The target is an outer membrane protein domain-containing protein from Halomonadaceae.

Target sequence: MKMTLAAGLSAVLLGATMSQAQAFEDRVTVSALAGTTGAGADISWRLHQRFGITAQYAGGLAWDGDYDTDEVNYQGDLDISAAALKVDFHPFGGRFYVTAGAMLPDMEANVRGSAKDNQVFEFDGNTYTTAELGTVHGQLTVADGVQPYAGLGWRSSHTQGLSVFSEFGVMAVDVAVDLRTSNDYESRNDQFREDLRREEQTLKDDADELPFYPVAVLGISYTF

Starting minibinder: QFPSAEELEEKFEEKLDEIQEKAKERAKENIKKDGKKGSIKTIRELLGDLLKLMFSFPEIAAQ

Computed backbone of the complex, before any changes:
Amino acid sequence: MKMTLAAGLSAVLLGATMSQAQAFEDRVTVSALAGTTGAGADISWRLHQRFGITAQYAGGLAWDGDYDTDEVNYQGDLDISAAALKVDFHPFGGRFYVTAGAMLPDMEANVRGSAKDNQVFEFDGNTYTTAELGTVHGQLTVADGVQPYAGLGWRSSHTQGLSVFSEFGVMAVDVAVDLRTSNDYESRNDQFREDLRREEQTLKDDADELPFYPVAVLGISYTF
Amino acid sequence: QFPSAEELEEKFEEKLDEIQEKAKERAKENIKKDGKKGSIKTIRELLGDLLKLMFSFPEIAAQ
């Protein structure tokens, strides 16, 4: 789950061999990067002294683990990645820029509970058997679908050659929570389904207090 | 004068390991608190802890 700068630098060096003179002085920059949505790469096209377009992907932030008790096995995982398409505005035609666009995050958490033989699940004062429910699975996604993003950044150079950049912004968050059983018991018991949806709403209400995800990026770039 | 690429990668990986260890400890504490038997509430609370972990990463990166 990690990126090395050597891999990113190799991509930048390969880009250098493709250089051709442009009639408009517009330039393409490729970057290797790391940040709060993971490690990855982007491509930027500075099509005007003040404007550019950037496509980016970062990911690889993942965790998994388990905790086994005498009664229940709990297993969890977490994944963070995001793609972005942004317009960059350089108000002074130079190194400083502001940017806005859309991100498509894939930021998920999952928890699964598996009760052992002769054990039960408790829910709202009721108990349910493993035969009724199977395993219980919870899923949380921090953002479902395309999310607006805005930020600002700084590049060490915007002329041909190697450079570095940093960027900081925020992405809107829209948390979704899903609880379900492997036996689809919620389709056969309306009260159980309503209780599950109430638990989903409890977590969603807490999560709605988190309106934005801070995005910070550092990268190494080559401009053609 | 500036950290090398290898130093930055090492610090990033160290922070990820810290986050993972804290998340494991929180999961164990929630299971001890709630779950001598299976509980759908425990699953919801563990999801909430993972959400908090996701948002702790930008805080650590901002240091």

Every structure and binding outcome here is a prediction from a modelled interface, not a measurement.

The first mutant, K37F with L51G in the binder's helix 2, is predicted to be unfavorable for binding. In the starting design, K37 only grazes the target around E71 and E122, whereas L51 rests against target L140, A207 and L210. The mutant cannot be placed reliably, but I suspect the glycine, which removes a hydrophobic side chain and tends to loosen a helix. The start remains the parent.

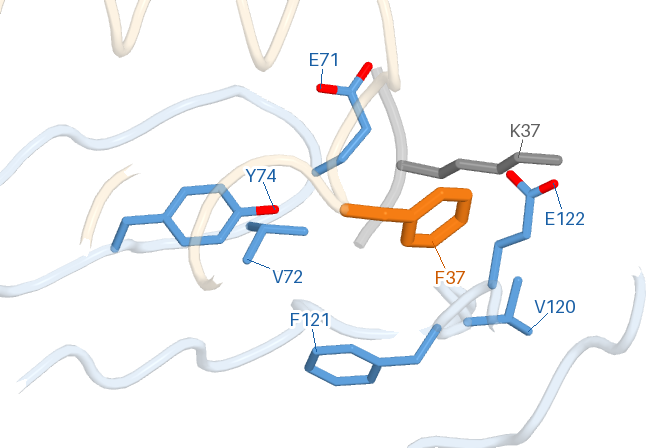
K37F laid onto the parent's pose near target E71, Y74 and E122, with the old side chain gray, the new one orange and target residues blue. Here and below, any dashes link polar atoms that lie close in one sampled model; the discussion ignores those that don't recur across predictions.

From what the model says, K36I in helix 2 likely enhances binding. The lysine hardly reaches target E71, while the isoleucine meets target F121 and T130, so a nonpolar side chain seems to suit this spot. The pose also shifts, bringing binder F2 onto target L218 and moving binder F12 from target L61 to L78, so the benefit may not all be local. This mutant becomes the parent.

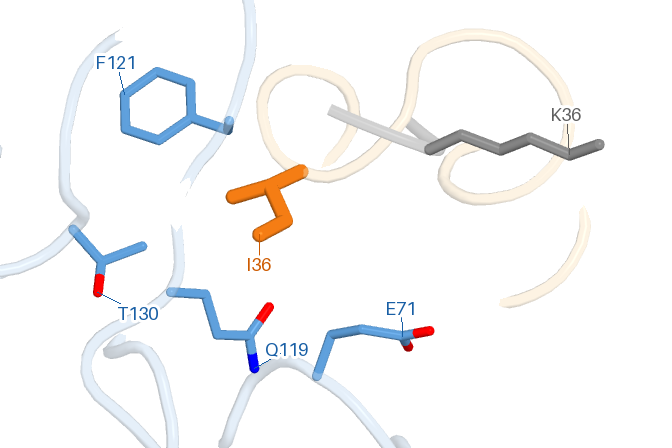
K36I near target E71, F121 and T130, with the old binder laid onto the new pose.

When you put Q20A and K24L into helix 1, predicted affinity falls sharply. The parent's Q20 hydrogen bonds to the backbone of target D66, and its K24 lies against target Y67. Alanine cannot make that bond, but without a trustworthy pose for the mutant, this is only a possible cause.

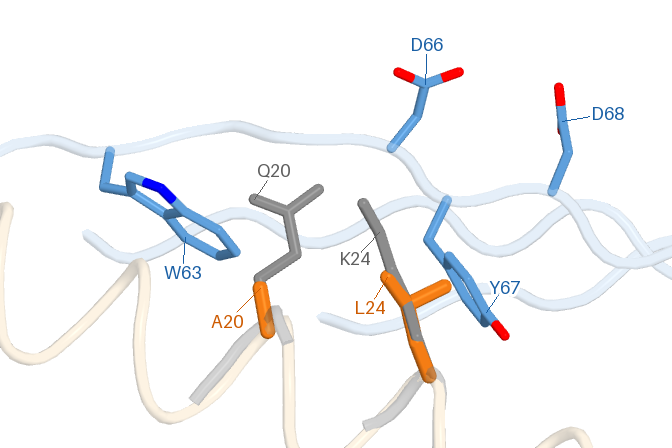
Q20A and K24L laid onto the parent's pose beside target W63, D66 and Y67.

The predicted change in binding for L53I, in helix 2, is a large decrease. L53 only brushes target L78, and the mutant has no dependable pose, so the contacts do not explain it. Perhaps branching close to the backbone sits poorly at this point in the helix.

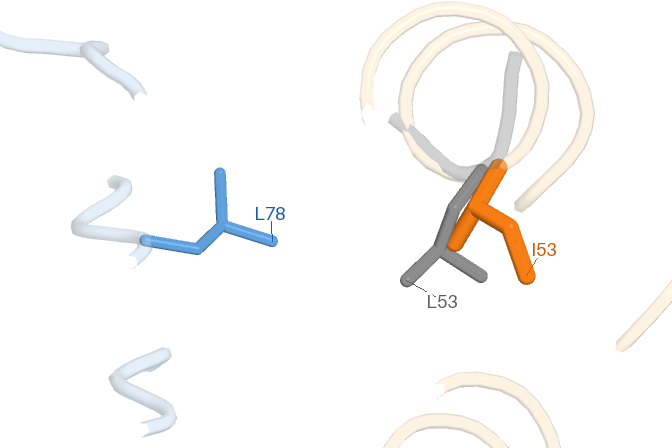
L53I beside target L78.

Versus the parent, the mutant with E9Q and L46Q is probably a much stronger binder. In helix 1, E9 scarcely meets target G60, whereas Q9 hydrogen bonds to the backbone of target A62. In helix 2, Q46 keeps leucine's contact with target V111 and adds packing and a hydrogen bond to target Y67. Binder D17 also gains a hydrogen bond to target W63. Both amides find polar partners, so I cannot credit either alone, and both are carried forward.

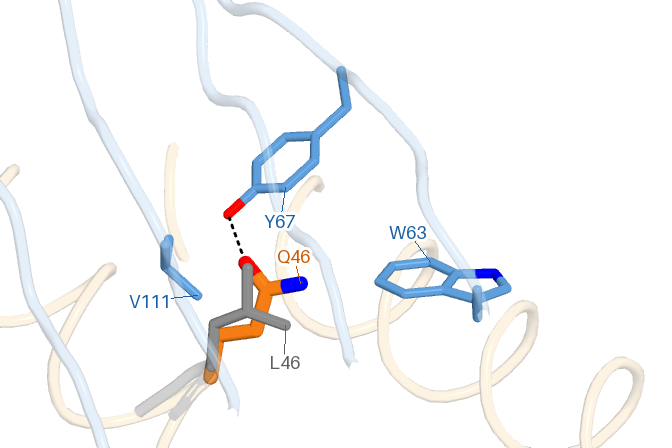
L46Q among target W63, Y67 and V111.

Q20V with I31H, both in helix 1, is computed to be unfavorable for binding. Q20 lies along target W63, G65 and Y67 and bonds to the D66 backbone; the shorter, nonpolar valine keeps only W63. Histidine likewise retains target E71 but gives up isoleucine's contacts with T69 and V72. Either loss could loosen the helix's hold.

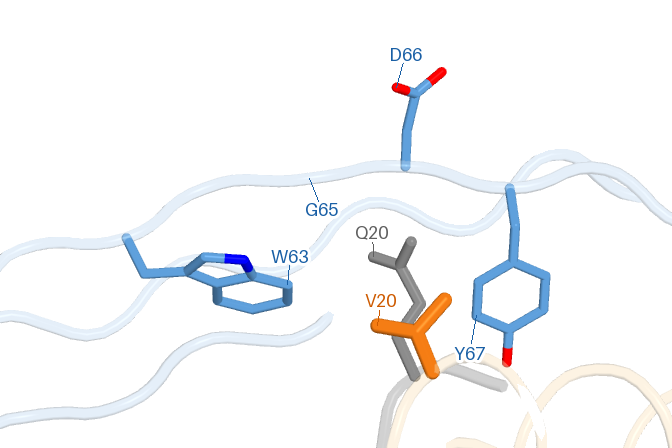
Q20V beside target W63, G65, D66 and Y67.

The model suggests that L16F with L47M likely diminishes binding. In helix 1, F16 adds target D64 and D77 to leucine's W63 and L78. In helix 2, M47 trades target A109 and N110 for Q139 and L179. Meanwhile binder F12 leaves target L61, L78 and I80 for W63, so the bulkier F16 may be displacing a well-seated neighbor.

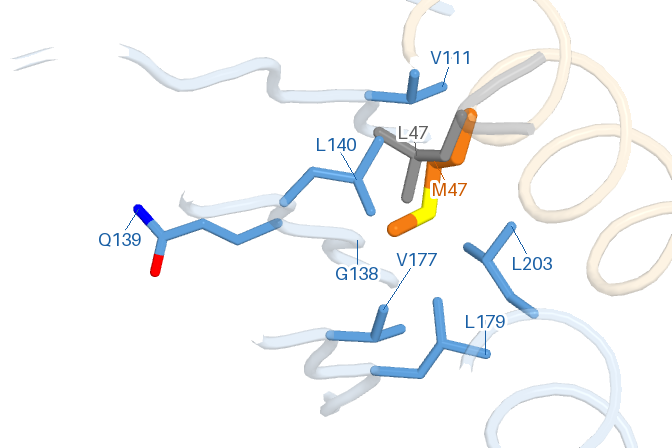
L47M among target V111, Q139, L140, L179 and L203.

Put F12Y and P58L into the binder, and modelled affinity drops steeply. In helix 1, Y12 keeps target L78 but loses L61 and I80, plausibly because its hydroxyl is unwelcome among these aliphatic side chains. Near the end of helix 2, L58 retains proline's contacts with target T36 and P214 and adds A216. The contacts point toward the tyrosine, though replacing a proline could also alter the backbone.

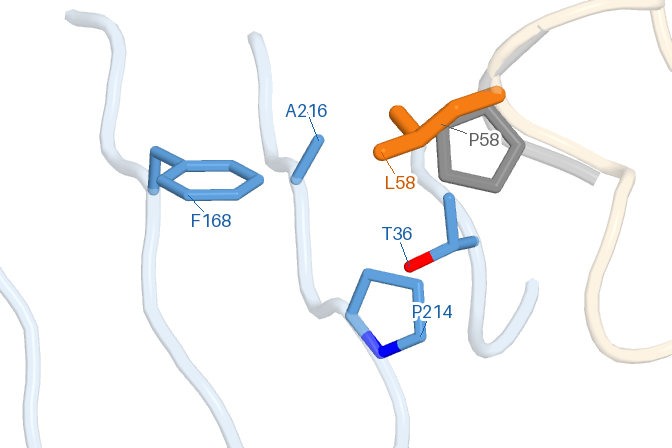
P58L near target T36, P214 and A216.

For I31Q with R44Q, the computed change in binding is essentially none. In helix 1, Q31 loses target V72 but hydrogen bonds to T69. In helix 2, Q44 replaces arginine's salt bridge to target E199 with a hydrogen bond and still lies against T202 and L203. The charge pair looks dispensable, unless the substitutions offset each other. Neither is kept.

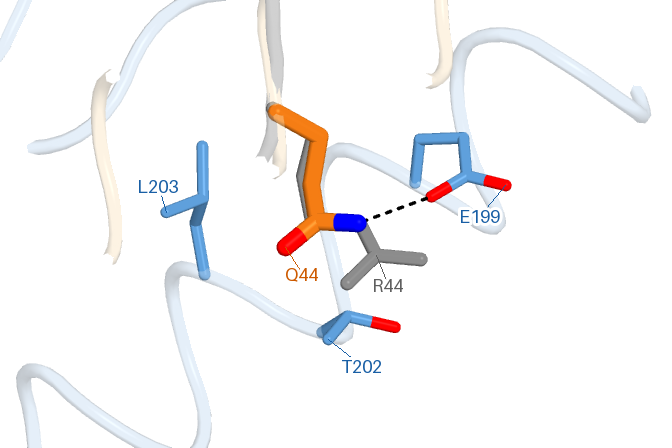
R44Q beside target E199, T202 and L203.

Against the parent, the mutant carrying F2R and Q20A is probably a far weaker binder. F2, in the binder's N-terminal loop, covers target L218, G219 and I220, a nonpolar surface where arginine finds no lasting contact. A20 loses the bond to the target's D66 backbone and only skims Y67. Each mutant replacing Q20 has fared worse, though always with a second substitution that could share the blame.

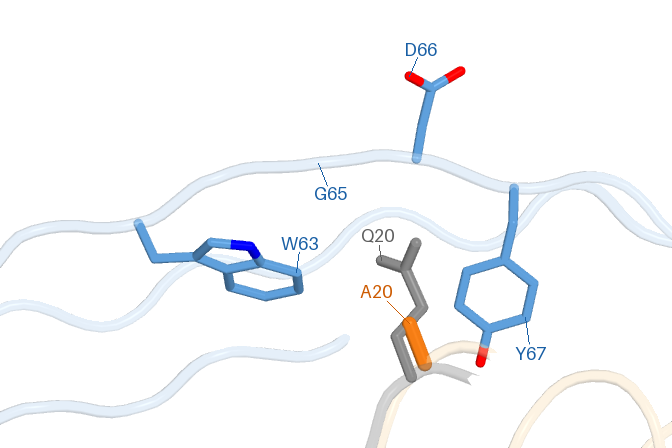
Q20A near target W63, G65, D66 and Y67.

A23V with Q46L is predicted to be strongly unfavorable for binding. In the parent, A23 from helix 1 and Q46 from helix 2 converge on target Y67. Valine makes no stable target contact, and the restored leucine touches only target V111, losing the hydrogen bond. I read this as support for engaging Y67, without knowing which substitution costs more.

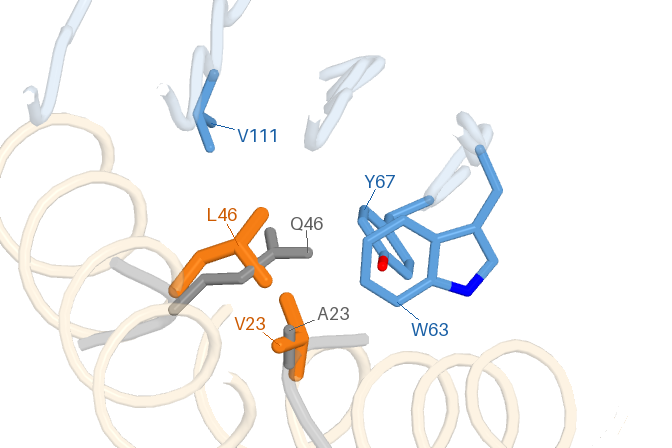
Q46L and A23V around target W63, Y67 and V111.

According to the model, F2L with L16A likely has little effect on binding. In the loop, L2 covers target L218, G219 and I220 as phenylalanine does, suggesting that the ring is not essential. In helix 1, A16 keeps target W63 but no longer reaches L78, while binder L50 gains contact with target W63, perhaps in compensation. The parent stays.

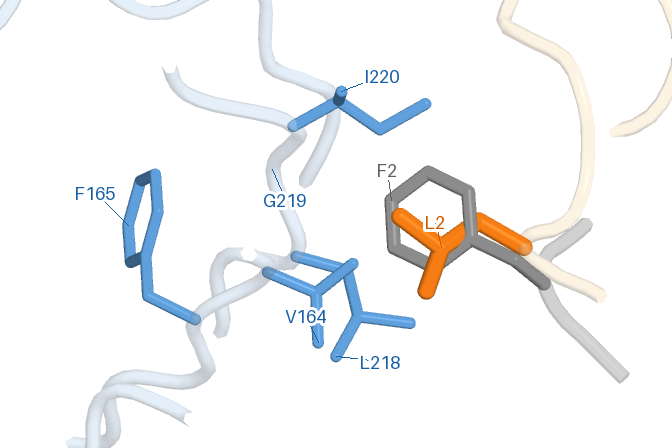
F2L against target L218, G219 and I220.

With S39I and L50I in helix 2, expected affinity rises. Serine contacts only target Y74, whereas I39 also reaches V72 and V136, apparently filling out a hydrophobic patch. At position 50, the side chain moves from target A109 to L78. Either could contribute, as could the new contact between binder M54 and target M107. Both substitutions pass into the parent.

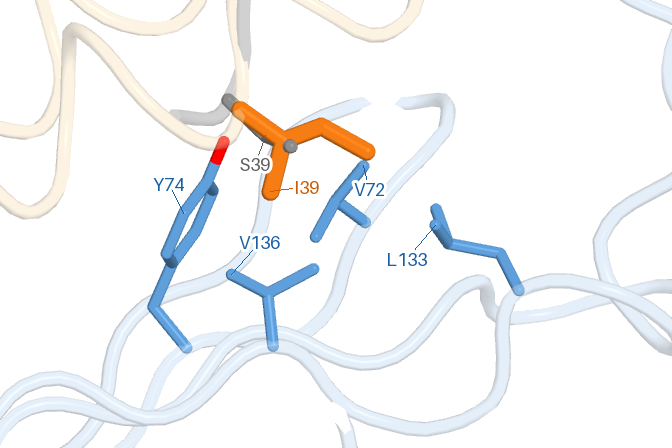
S39I among target V72, Y74, L133 and V136.

The prediction for I43F with L47W is a large decrease in binding. These positions lie a turn apart on helix 2, with I43 against target Y74, V111, R112 and V136, and L47 against a patch including target A109, V111, G138, L140 and L203. Aromatic rings may be too large here, although the mutant yields no reliable pose in which to check.

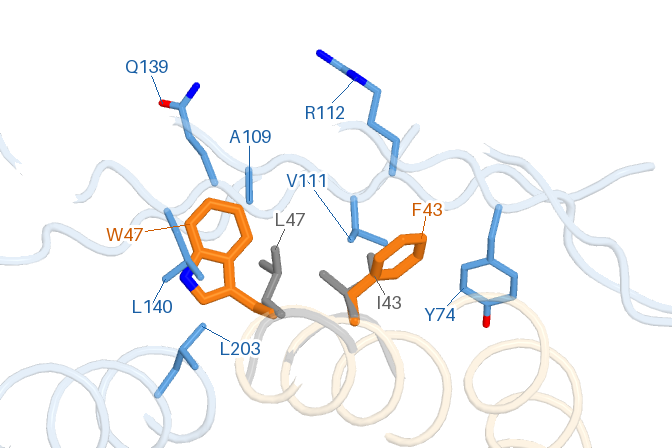
I43F and L47W laid onto the parent's pose near target Y74, A109, V111, L140 and L203.

Compared with the parent, the F55H mutant is probably much the weaker binder. F55, on helix 2, nestles among target V142, V173, V175, L210, F212 and Y213. Histidine holds no consistent contact, and the binder adopts a different pose. As the only substitution, it suggests that a smaller, polar ring cannot anchor the helix in this hydrophobic pocket.

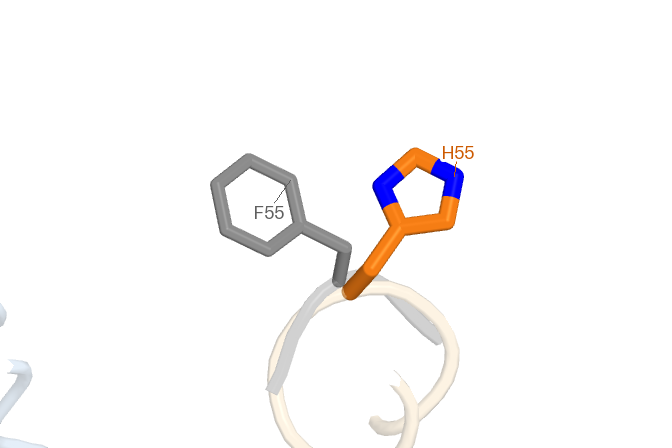
F55H with the old binder laid onto the new pose, and no target residue near enough to draw.

I36V with I40V, early in helix 2, is predicted to be neutral for binding. V36 keeps isoleucine's contacts with target F121, Y128, L133 and F192, and V40 keeps those with target F192, L196 and E199. Slightly smaller branched side chains seem to cover this surface equally well, and the parent is retained.

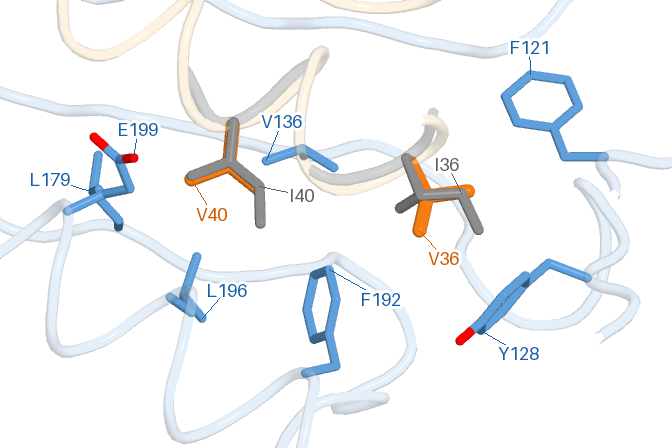
I36V and I40V near target F121, Y128, F192, L196 and E199.

The best design overall carries E9Q, K36I, S39I, L46Q and L50I. Its interface is modelled with confidence, and it is predicted to bind far better than the start.

Final sequence: QFPSAEELQEKFEEKLDEIQEKAKERAKENIKKDGIKGIIKTIREQLGDILKLMFSFPEIAAQ

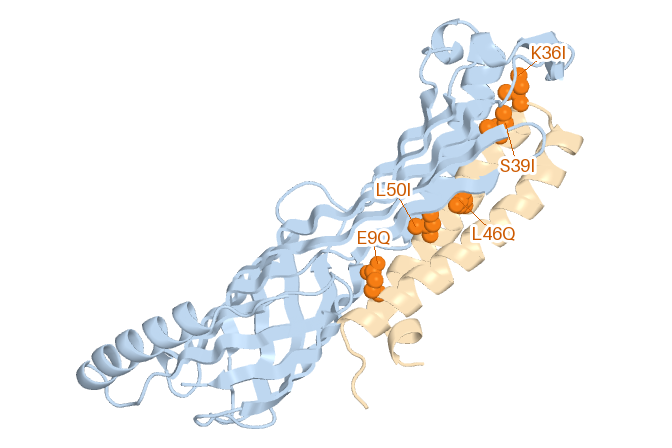
The final complex, with the target pale blue, the binder pale orange and side chains that differ from the start as orange spheres.

For this target, the predictions favor a long hydrophobic face on binder helix 2: isoleucine or valine at 36 and 40, isoleucines at 39 and 50 (tested only together), aliphatic side chains at 43, 47 and 51, and phenylalanine at 55 for the pocket around target V142 and Y213. Toward the binder's N terminus, they favor phenylalanine or leucine at 2 and phenylalanine at 12. Alongside that packing, glutamines at binder 9, 20 and 46 supply hydrogen bonds to the target's A62 and D66 backbone and to its Y67, while position 44 appears to accept arginine or glutamine.

The clearest things to avoid in the binder are histidine at 55 and isoleucine at 53, each predicted to be very costly on its own. The paired substitutions argue, less certainly, against aromatic bulk at 16, 43 and 47, a charge at 2, a hydroxyl at 12, valine at 23, glycine at 51, and giving up the amides at 20 and 46.